Designing a minibinder against the Corynebacterium cell filamentation protein Fic

Target sequence: MTPEQLLLVAREFCAQHKVTVTNFGALVAAASLSTAKMEGIAIHGNRVQAARAMRDLLVAYPALNAHNDAFATVCARVYMEIEDRLSLR

Starting binder sequence: HPSKKEEFKALLSLIRRRVKRMRNKRLEDLVDEMEELLEEDDPEGAKDVAEEAMEEIEKMSGDDNSIIIRAFLRMFLRILEKYMEEEND

A model of the two together, with the target as the first chain:
Amino acid sequence: MTPEQLLLVAREFCAQHKVTVTNFGALVAAASLSTAKMEGIAIHGNRVQAARAMRDLLVAYPALNAHNDAFATVCARVYMEIEDRLSLR
Amino acid sequence: HPSKKEEFKALLSLIRRRVKRMRNKRLEDLVDEMEELLEEDDPEGAKDVAEEAMEEIEKMSGDDNSIIIRAFLRMFLRILEKYMEEEND
Repeated sequence: MTPEQLLLVAREFCAQHKVTVTNFGALVAAASLSTAKMEGIAIHGNRVQAARAMRDLLVAYPALNAHNDAFATVCARVYMEIEDRLSLR
Repeated sequence: HPSKKEEFKALLSLIRRRVKRMRNKRLEDLVDEMEELLEEDDPEGAKDVAEEAMEEIEKMSGDDNSIIIRAFLRMFLRILEKYMEEEND
């Protein structure tokens, strides 16, 4: 998941919830974390662990002025969808 | 690189899956039309239909599903714009 993709998710979430992005660095960090893969990691845990890590990062390091728990959940859901259908080969 | 049409189809599949959960026949028809227009090599037509789909979903009550669909539509529009620029270079 790229920073551009995550920013598009953030813009739609913010429009719906009437909030703003106050920390773009949190979005970049979350996107960077989502693309960090190690070949030695167990296959079943890699994608789920990455999605969980992204969610936890956005909760701990908020990107928005409010609703960061909900935003983190939405971002993790989008990550799982993209990784299932838009394979990175 | 993979075909741009395969990327469009994968993204449309993600959109269609979530649109079916909304039980909105107009949105389902718009997604089908987007795919048909791409198969006919009419990306400008597909862009117009995607923008109409954005307008239709904005009329509905906003929940996480609608946020995710809007984000995927924005991603689709971005890929279309890049595709049209590359074809016309």

All structures and binding outcomes described here were predicted by computation, and none was measured.

1. R70A scored below the starting design, which remained the baseline. In the binder's fourth helix, Arg70 had lain against target Glu12, forming a salt bridge with its side chain and a hydrogen bond with its backbone. Alanine still touched Glu12 but could make neither bond. That loss probably outweighed new contacts of binder Phe72 with target Ile82 and binder Arg74 with target Arg11.

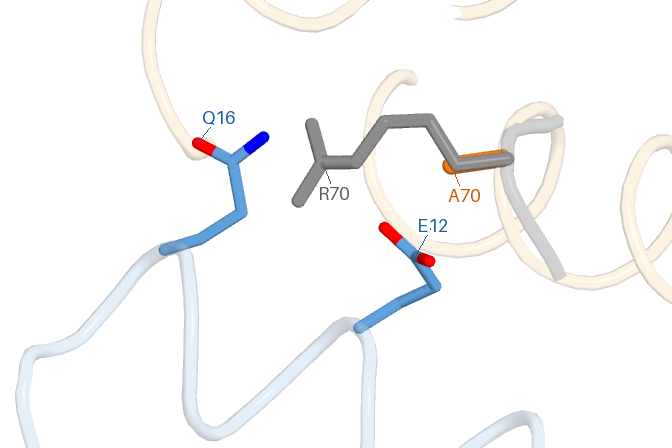
R70A near target Glu12 and Gln16, with the old side chain in gray, the new one in orange and target residues in blue. Dashes in these pictures mark polar contacts in a single prediction; the discussion ignores those that don't recur across predictions.

2. L14I + D64E + L77M came out ahead in the prediction and became the baseline. In the binder's fourth helix, Glu64 kept aspartate's contact with target Val74 and salt bridge to target Arg77, and its longer chain also lay against that arginine. Ile14, in the first helix, met target Glu81 and Arg85 as leucine had, while binder position 77 stayed clear of the target. Elsewhere, binder Ala10 reached target Arg85 and binder Phe72 reached target Ile82. Glutamate's extra reach may have helped, but no edit was tested alone.

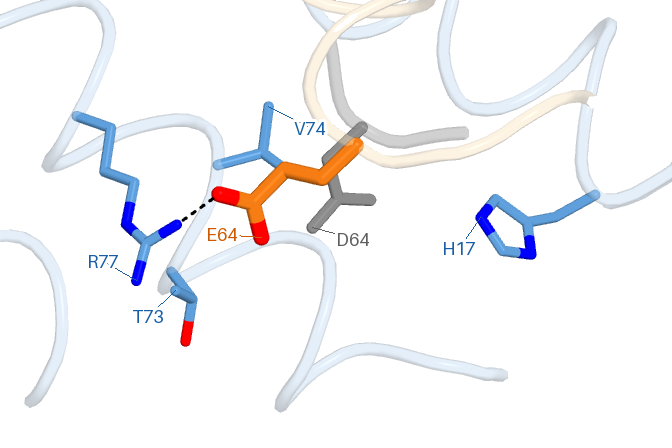
D64E with target His17, Thr73, Val74 and Arg77.

3. With P2W + G62N + F72R, the design fell far behind the baseline, and no reliable bound structure was predicted. Binder Pro2 had made no lasting target contact, and loop residue Gly62 had only grazed target Gln16. Binder Phe72, however, had rested against target Val78, Glu81 and Ile82. Putting a charge on that largely hydrophobic patch was the likeliest cause, although the other edits could have contributed.

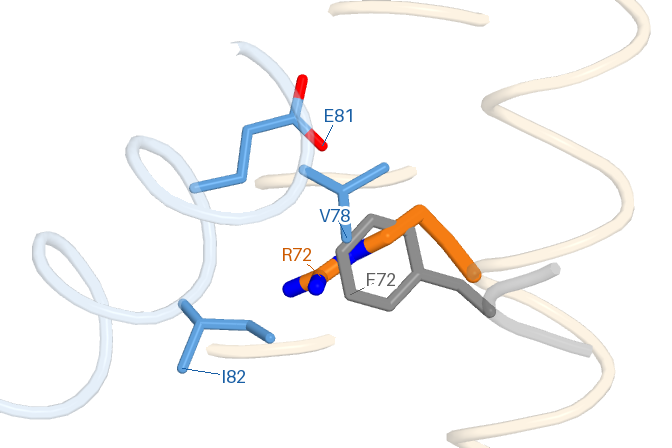
F72R with target Val78, Glu81 and Ile82.

4. R18H + I68A + F72L was greatly inferior by the score. In the binder's first helix, His18 touched target Glu81 without arginine's salt bridge. In the fourth, Ala68 scarcely reached target Val78, which isoleucine had covered, and Leu72 kept only a faint contact with target Ile82. Binder Glu64 also lost its hold on target Arg77. Smaller side chains had apparently left the hydrophobic center underfilled while the surrounding charge pairs weakened.

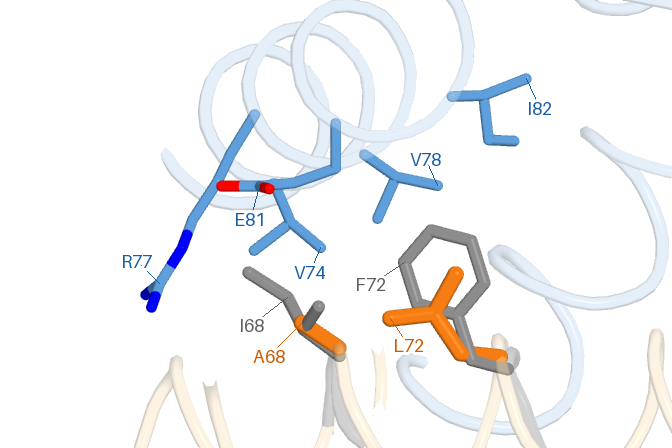
F72L and I68A with target Val74, Arg77, Val78, Glu81 and Ile82.

5. P2L left the score about level and was not kept. Near the start of the binder's first helix, leucine reached target Leu86 and Arg89, where proline had made no lasting contact. Binder Arg78 also settled against target Glu4. These additions at the edge of the interface brought no clear predicted benefit.

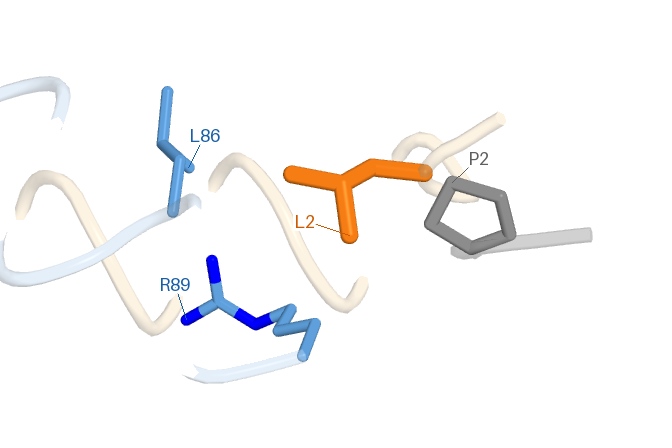
P2L with target Leu86 and Arg89.

6. S13D made little difference to the prediction, so the baseline stood. Binder Ser13, in the first helix, had hydrogen-bonded to target Arg85 in the starting design but had no consistent partner in the baseline. Aspartate might have paired with that arginine, yet it found no partner either. Binder Arg78 again touched target Glu4.

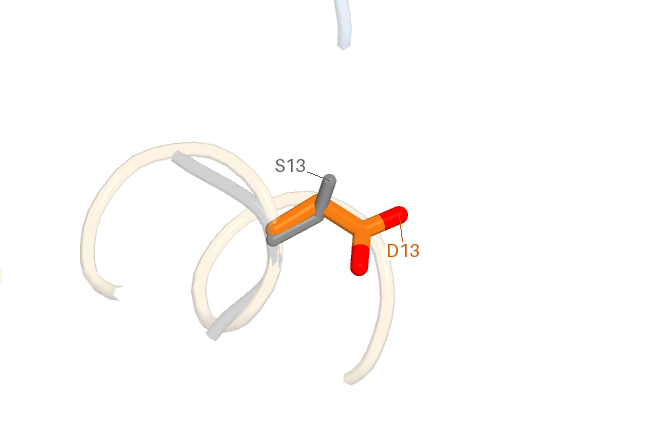
S13D, with no target residue close enough to be drawn.

7. Under E64R + R70K + R74N, the modelled interaction became far weaker, and the binder could not be placed reliably. All these edits lay in its fourth helix. Glu64 had paired with target Arg77, so arginine there would be expected to repel. Arg74 had lain along target Leu8, Arg11 and Glu12 and formed a salt bridge to Glu12, which neutral asparagine could not replace. Lysine kept the charge of binder Arg70, but with less capacity for its hydrogen bonds to target Glu12 and Gln16. The separate costs could not be resolved.

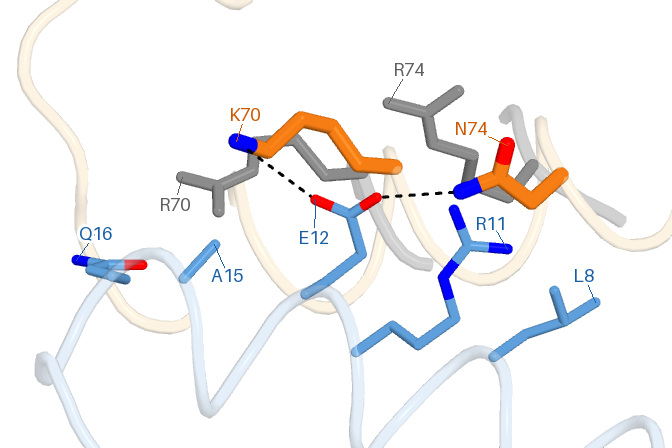
R74N and R70K with target Leu8, Arg11, Glu12, Ala15 and Gln16.

8. L11F + I14L + R70L scored below the baseline. In the binder's first helix, Phe11 brushed target Gln5 and Ile82, while the restored Leu14 kept the contacts with target Glu81 and Arg85. Binder Ala10 lost touch with Arg85. Leu70 lay against target Glu12 but gave up arginine's salt bridge and its hydrogen bonds to Glu12 and Gln16. Together with design 1, this suggested that nonpolar contact at position 70 was a poor substitute for a positive charge.

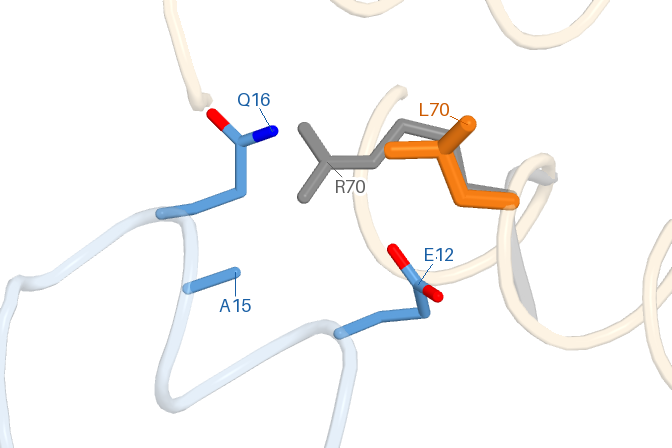
R70L with target Glu12, Ala15 and Gln16.

9. I68A alone came out far behind in the prediction. Binder Ile68 had fitted its branched hydrocarbon chain against target Val78, and alanine's methyl group hardly reached it. No other contact changed, which pointed to lost hydrophobic packing as the cause. This edit by itself could therefore account for a large drop like that of design 4, leaving the cost of its companions there uncertain.

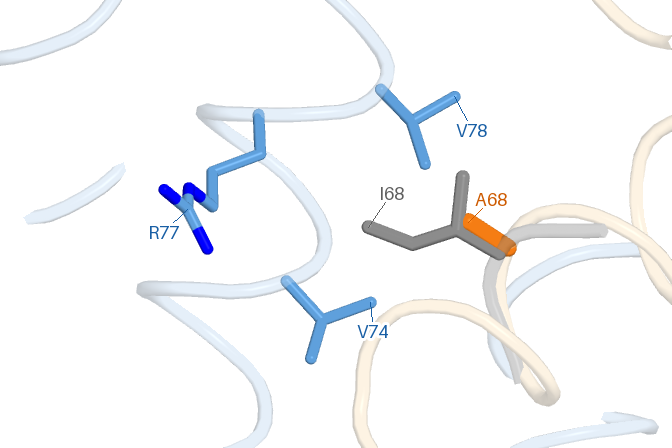
I68A with target Val74, Arg77 and Val78.

10. I67V was roughly equal to the baseline by the score and was set aside. Though shorter by a carbon, valine kept the contacts of this fourth-helix position with target Glu12, Phe13 and Gln16, which probably explained the tolerance. Binder Leu11 gained contact with target Leu86, and the backbone of binder Asp63 hydrogen-bonded to target Gln16, while binder Met75 lost contact with target Leu8.

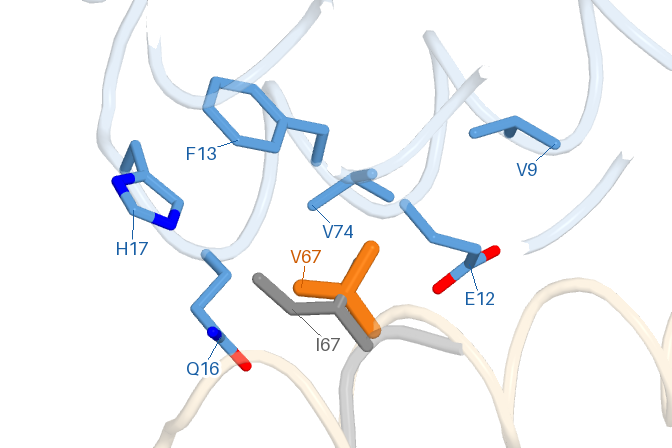
I67V with target Val9, Glu12, Phe13, Gln16, His17 and Val74.

11. With L11Y, the modelled interaction grew stronger, and this design became the baseline. Leucine at this position in the binder's first helix had made no lasting target contact. Tyrosine lay against target Leu86 and hydrogen-bonded to target Gln5. Binder Ile14 also reached Leu86, while binder Ala10 lost target Arg85. A long aromatic side chain with a polar tip seemed to suit this mixed surface, which phenylalanine, lacking the hydroxyl, had only skimmed in design 8.

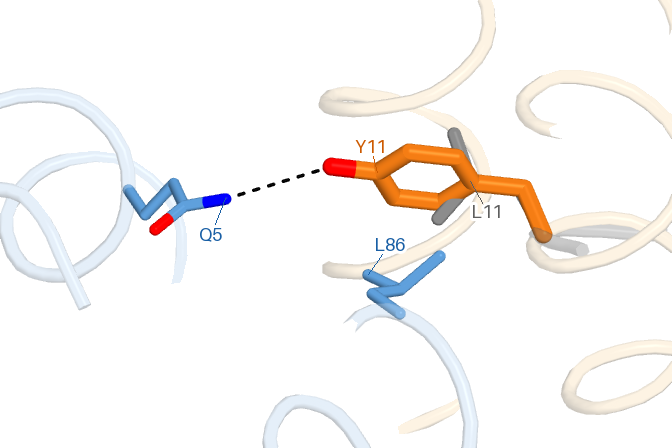
L11Y with target Gln5 and Leu86.

12. I67V, repeated on the new baseline, again left the score essentially unchanged and was not adopted. Binder Val67 still met target Glu12, Phe13 and Gln16, and the backbone hydrogen bond from binder Asp63 to Gln16 reappeared. The repeat supported the view that either branched side chain filled this site adequately.

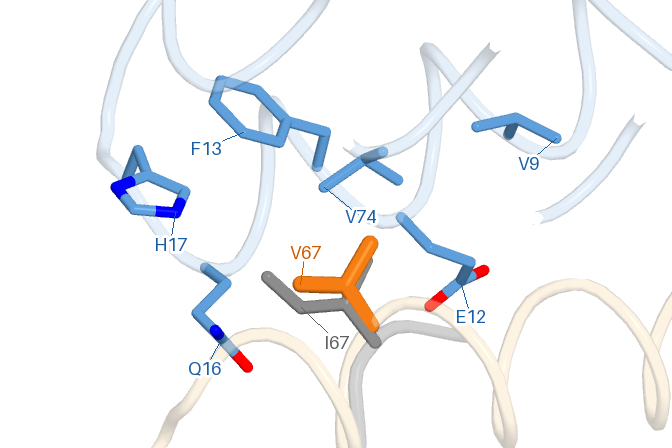
I67V with target Val9, Glu12, Phe13, Gln16, His17 and Val74.

13. H1S was superior by the score and was carried forward as the baseline. Neither histidine nor serine at the binder's amino terminus made a lasting contact with the target, so the contacts did not explain the gain.

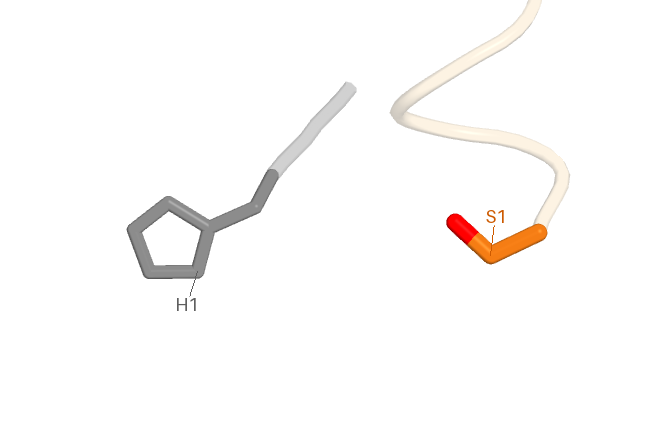
H1S, with the old binder overlaid on the new pose and no target residue close enough to be drawn.

14. A10G scored about even with the baseline, which was retained. In the binder's first helix, Ala10 had by now come to rest against target Leu86, whereas glycine only grazed target Arg85. Glycine removes a methyl group and generally favors helices less, but neither effect registered clearly, suggesting that this contact was minor.

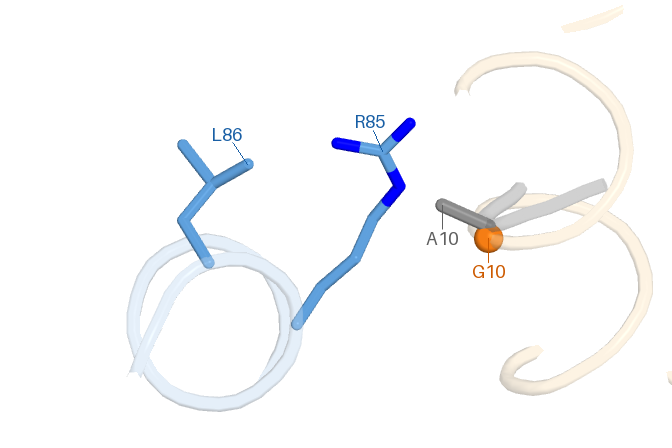
A10G with target Arg85 and Leu86.

15. P2L + E58K + D63S produced no clear change in the prediction and was not kept. Binder Leu2 again reached target Leu86. Position 58, in the binder's third helix, stayed off the target with either charge. Loop residue Ser63 made a backbone hydrogen bond to target Gln16 that aspartate had lacked in this baseline, and binder Ser66 also bonded to Gln16. As in design 5, extra peripheral contacts did not raise the score.

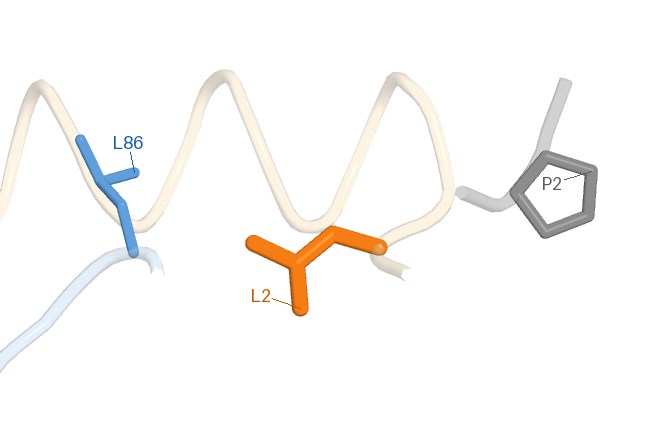
P2L with target Leu86, the old binder overlaid on the new pose.

16. R17K + E64Q + F72V came out behind the baseline. Binder Lys17 preserved arginine's salt bridge to target Glu81 and its proximity to the like-charged target Arg85. Binder Gln64 still lay against target Val74 and Arg77, but a hydrogen bond replaced the salt bridge. Binder Val72 lost all of phenylalanine's contacts. Elsewhere, binder Ile14 and Met75 reached target Ile82 and Ser13 bonded to target Arg85, while binder Arg18, Arg70 and Arg74 each lost some contact. The missing ring and the neutralized charge were both plausible causes.

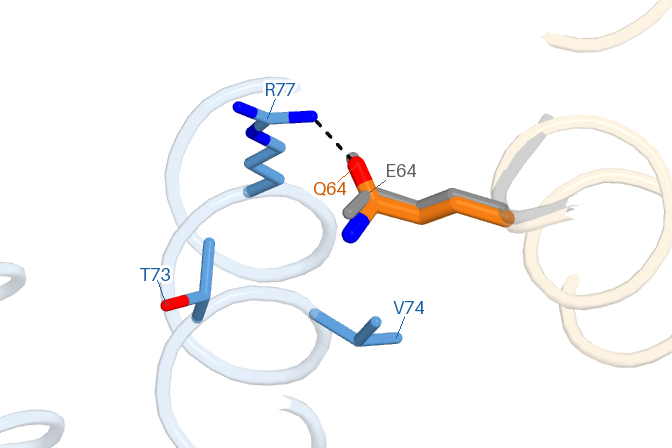
E64Q with target Thr73, Val74 and Arg77.

17. G62Q + R70K + F72Y finished about level in the prediction, leaving the baseline in place. Binder Tyr72 kept the ring's contacts with target Val78, Glu81 and Ile82 and added a hydrogen bond to Glu81. Binder Lys70 kept the salt bridge to target Glu12 but lost arginine's hydrogen bonds. Target Gln16 instead met binder Gln62 and the backbone of binder Asp63. Binder Ser13 bonded to target Arg85, and binder Glu58 came near the like-charged target Glu12. Gains may have offset losses, but lysine at position 70 was evidently compatible with a good score, making it an unlikely sole cause of the drop in design 7.

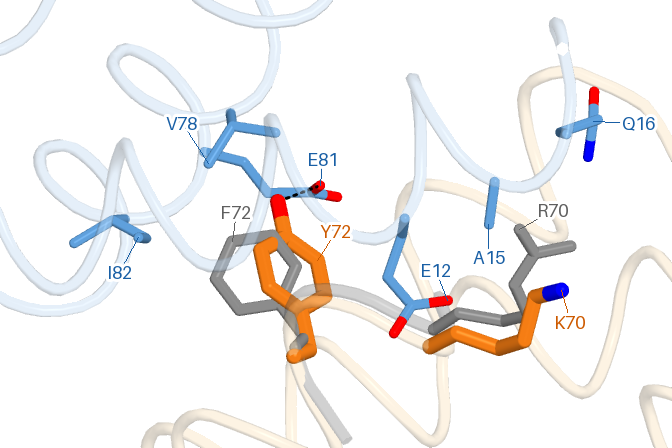
F72Y and R70K with target Glu12, Ala15, Gln16, Val78, Glu81 and Ile82.

The best design overall was design 13, which carried H1S + L11Y + L14I + D64E + L77M. It scored far above the starting design, and its interface was predicted with confidence.

Final binder sequence: SPSKKEEFKAYLSIIRRRVKRMRNKRLEDLVDEMEELLEEDDPEGAKDVAEEAMEEIEKMSGDENSIIIRAFLRMFMRILEKYMEEEND

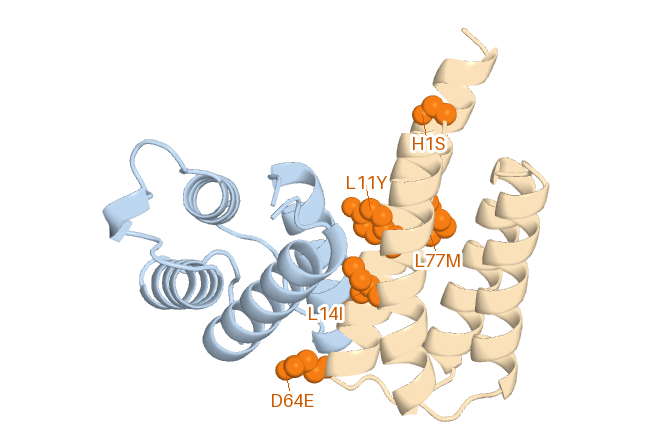
The final complex, with the target in pale blue, the binder in pale orange and side chains that differ from the start as orange spheres.

Against this target, the predictions favored a well-filled hydrophobic center supplied by the binder's fourth helix. The clearest requirement was a substantial nonpolar side chain at position 68, with isoleucine covering target Val78. Position 72 appeared to need an aromatic ring, phenylalanine or tyrosine, over target Val78, Glu81 and Ile82, although it was never edited alone. Position 67 accepted isoleucine or valine beside target Phe13. Binder Ala71, against target Val9, and Met75, against target Gln5 and Leu8, completed the surface but were not varied.

Around that center, the predictions favored complementary charges: a positive residue at binder position 70 for target Glu12 and, on evidence from combined edits, glutamate at 64 for target Arg77 and arginine at 74 for Glu12. Binder Arg17 and Arg18 paired with target Glu81, and the untested Lys82 paired with target Glu4. In the first helix, tyrosine was favored at position 11, bridging target Gln5 and Leu86, with Ile14 lying against target Glu81 and Arg85. Serine at position 1 also helped the score, for no evident reason.

The predictions argued against alanine at binder position 68 and nonpolar residues at 70. Less directly, they argued against non-aromatic residues at 72, removing or reversing the charge at 64, and neutralizing 74. Extra contacts from the binder's position 2 or the loop before its fourth helix offered little predicted benefit.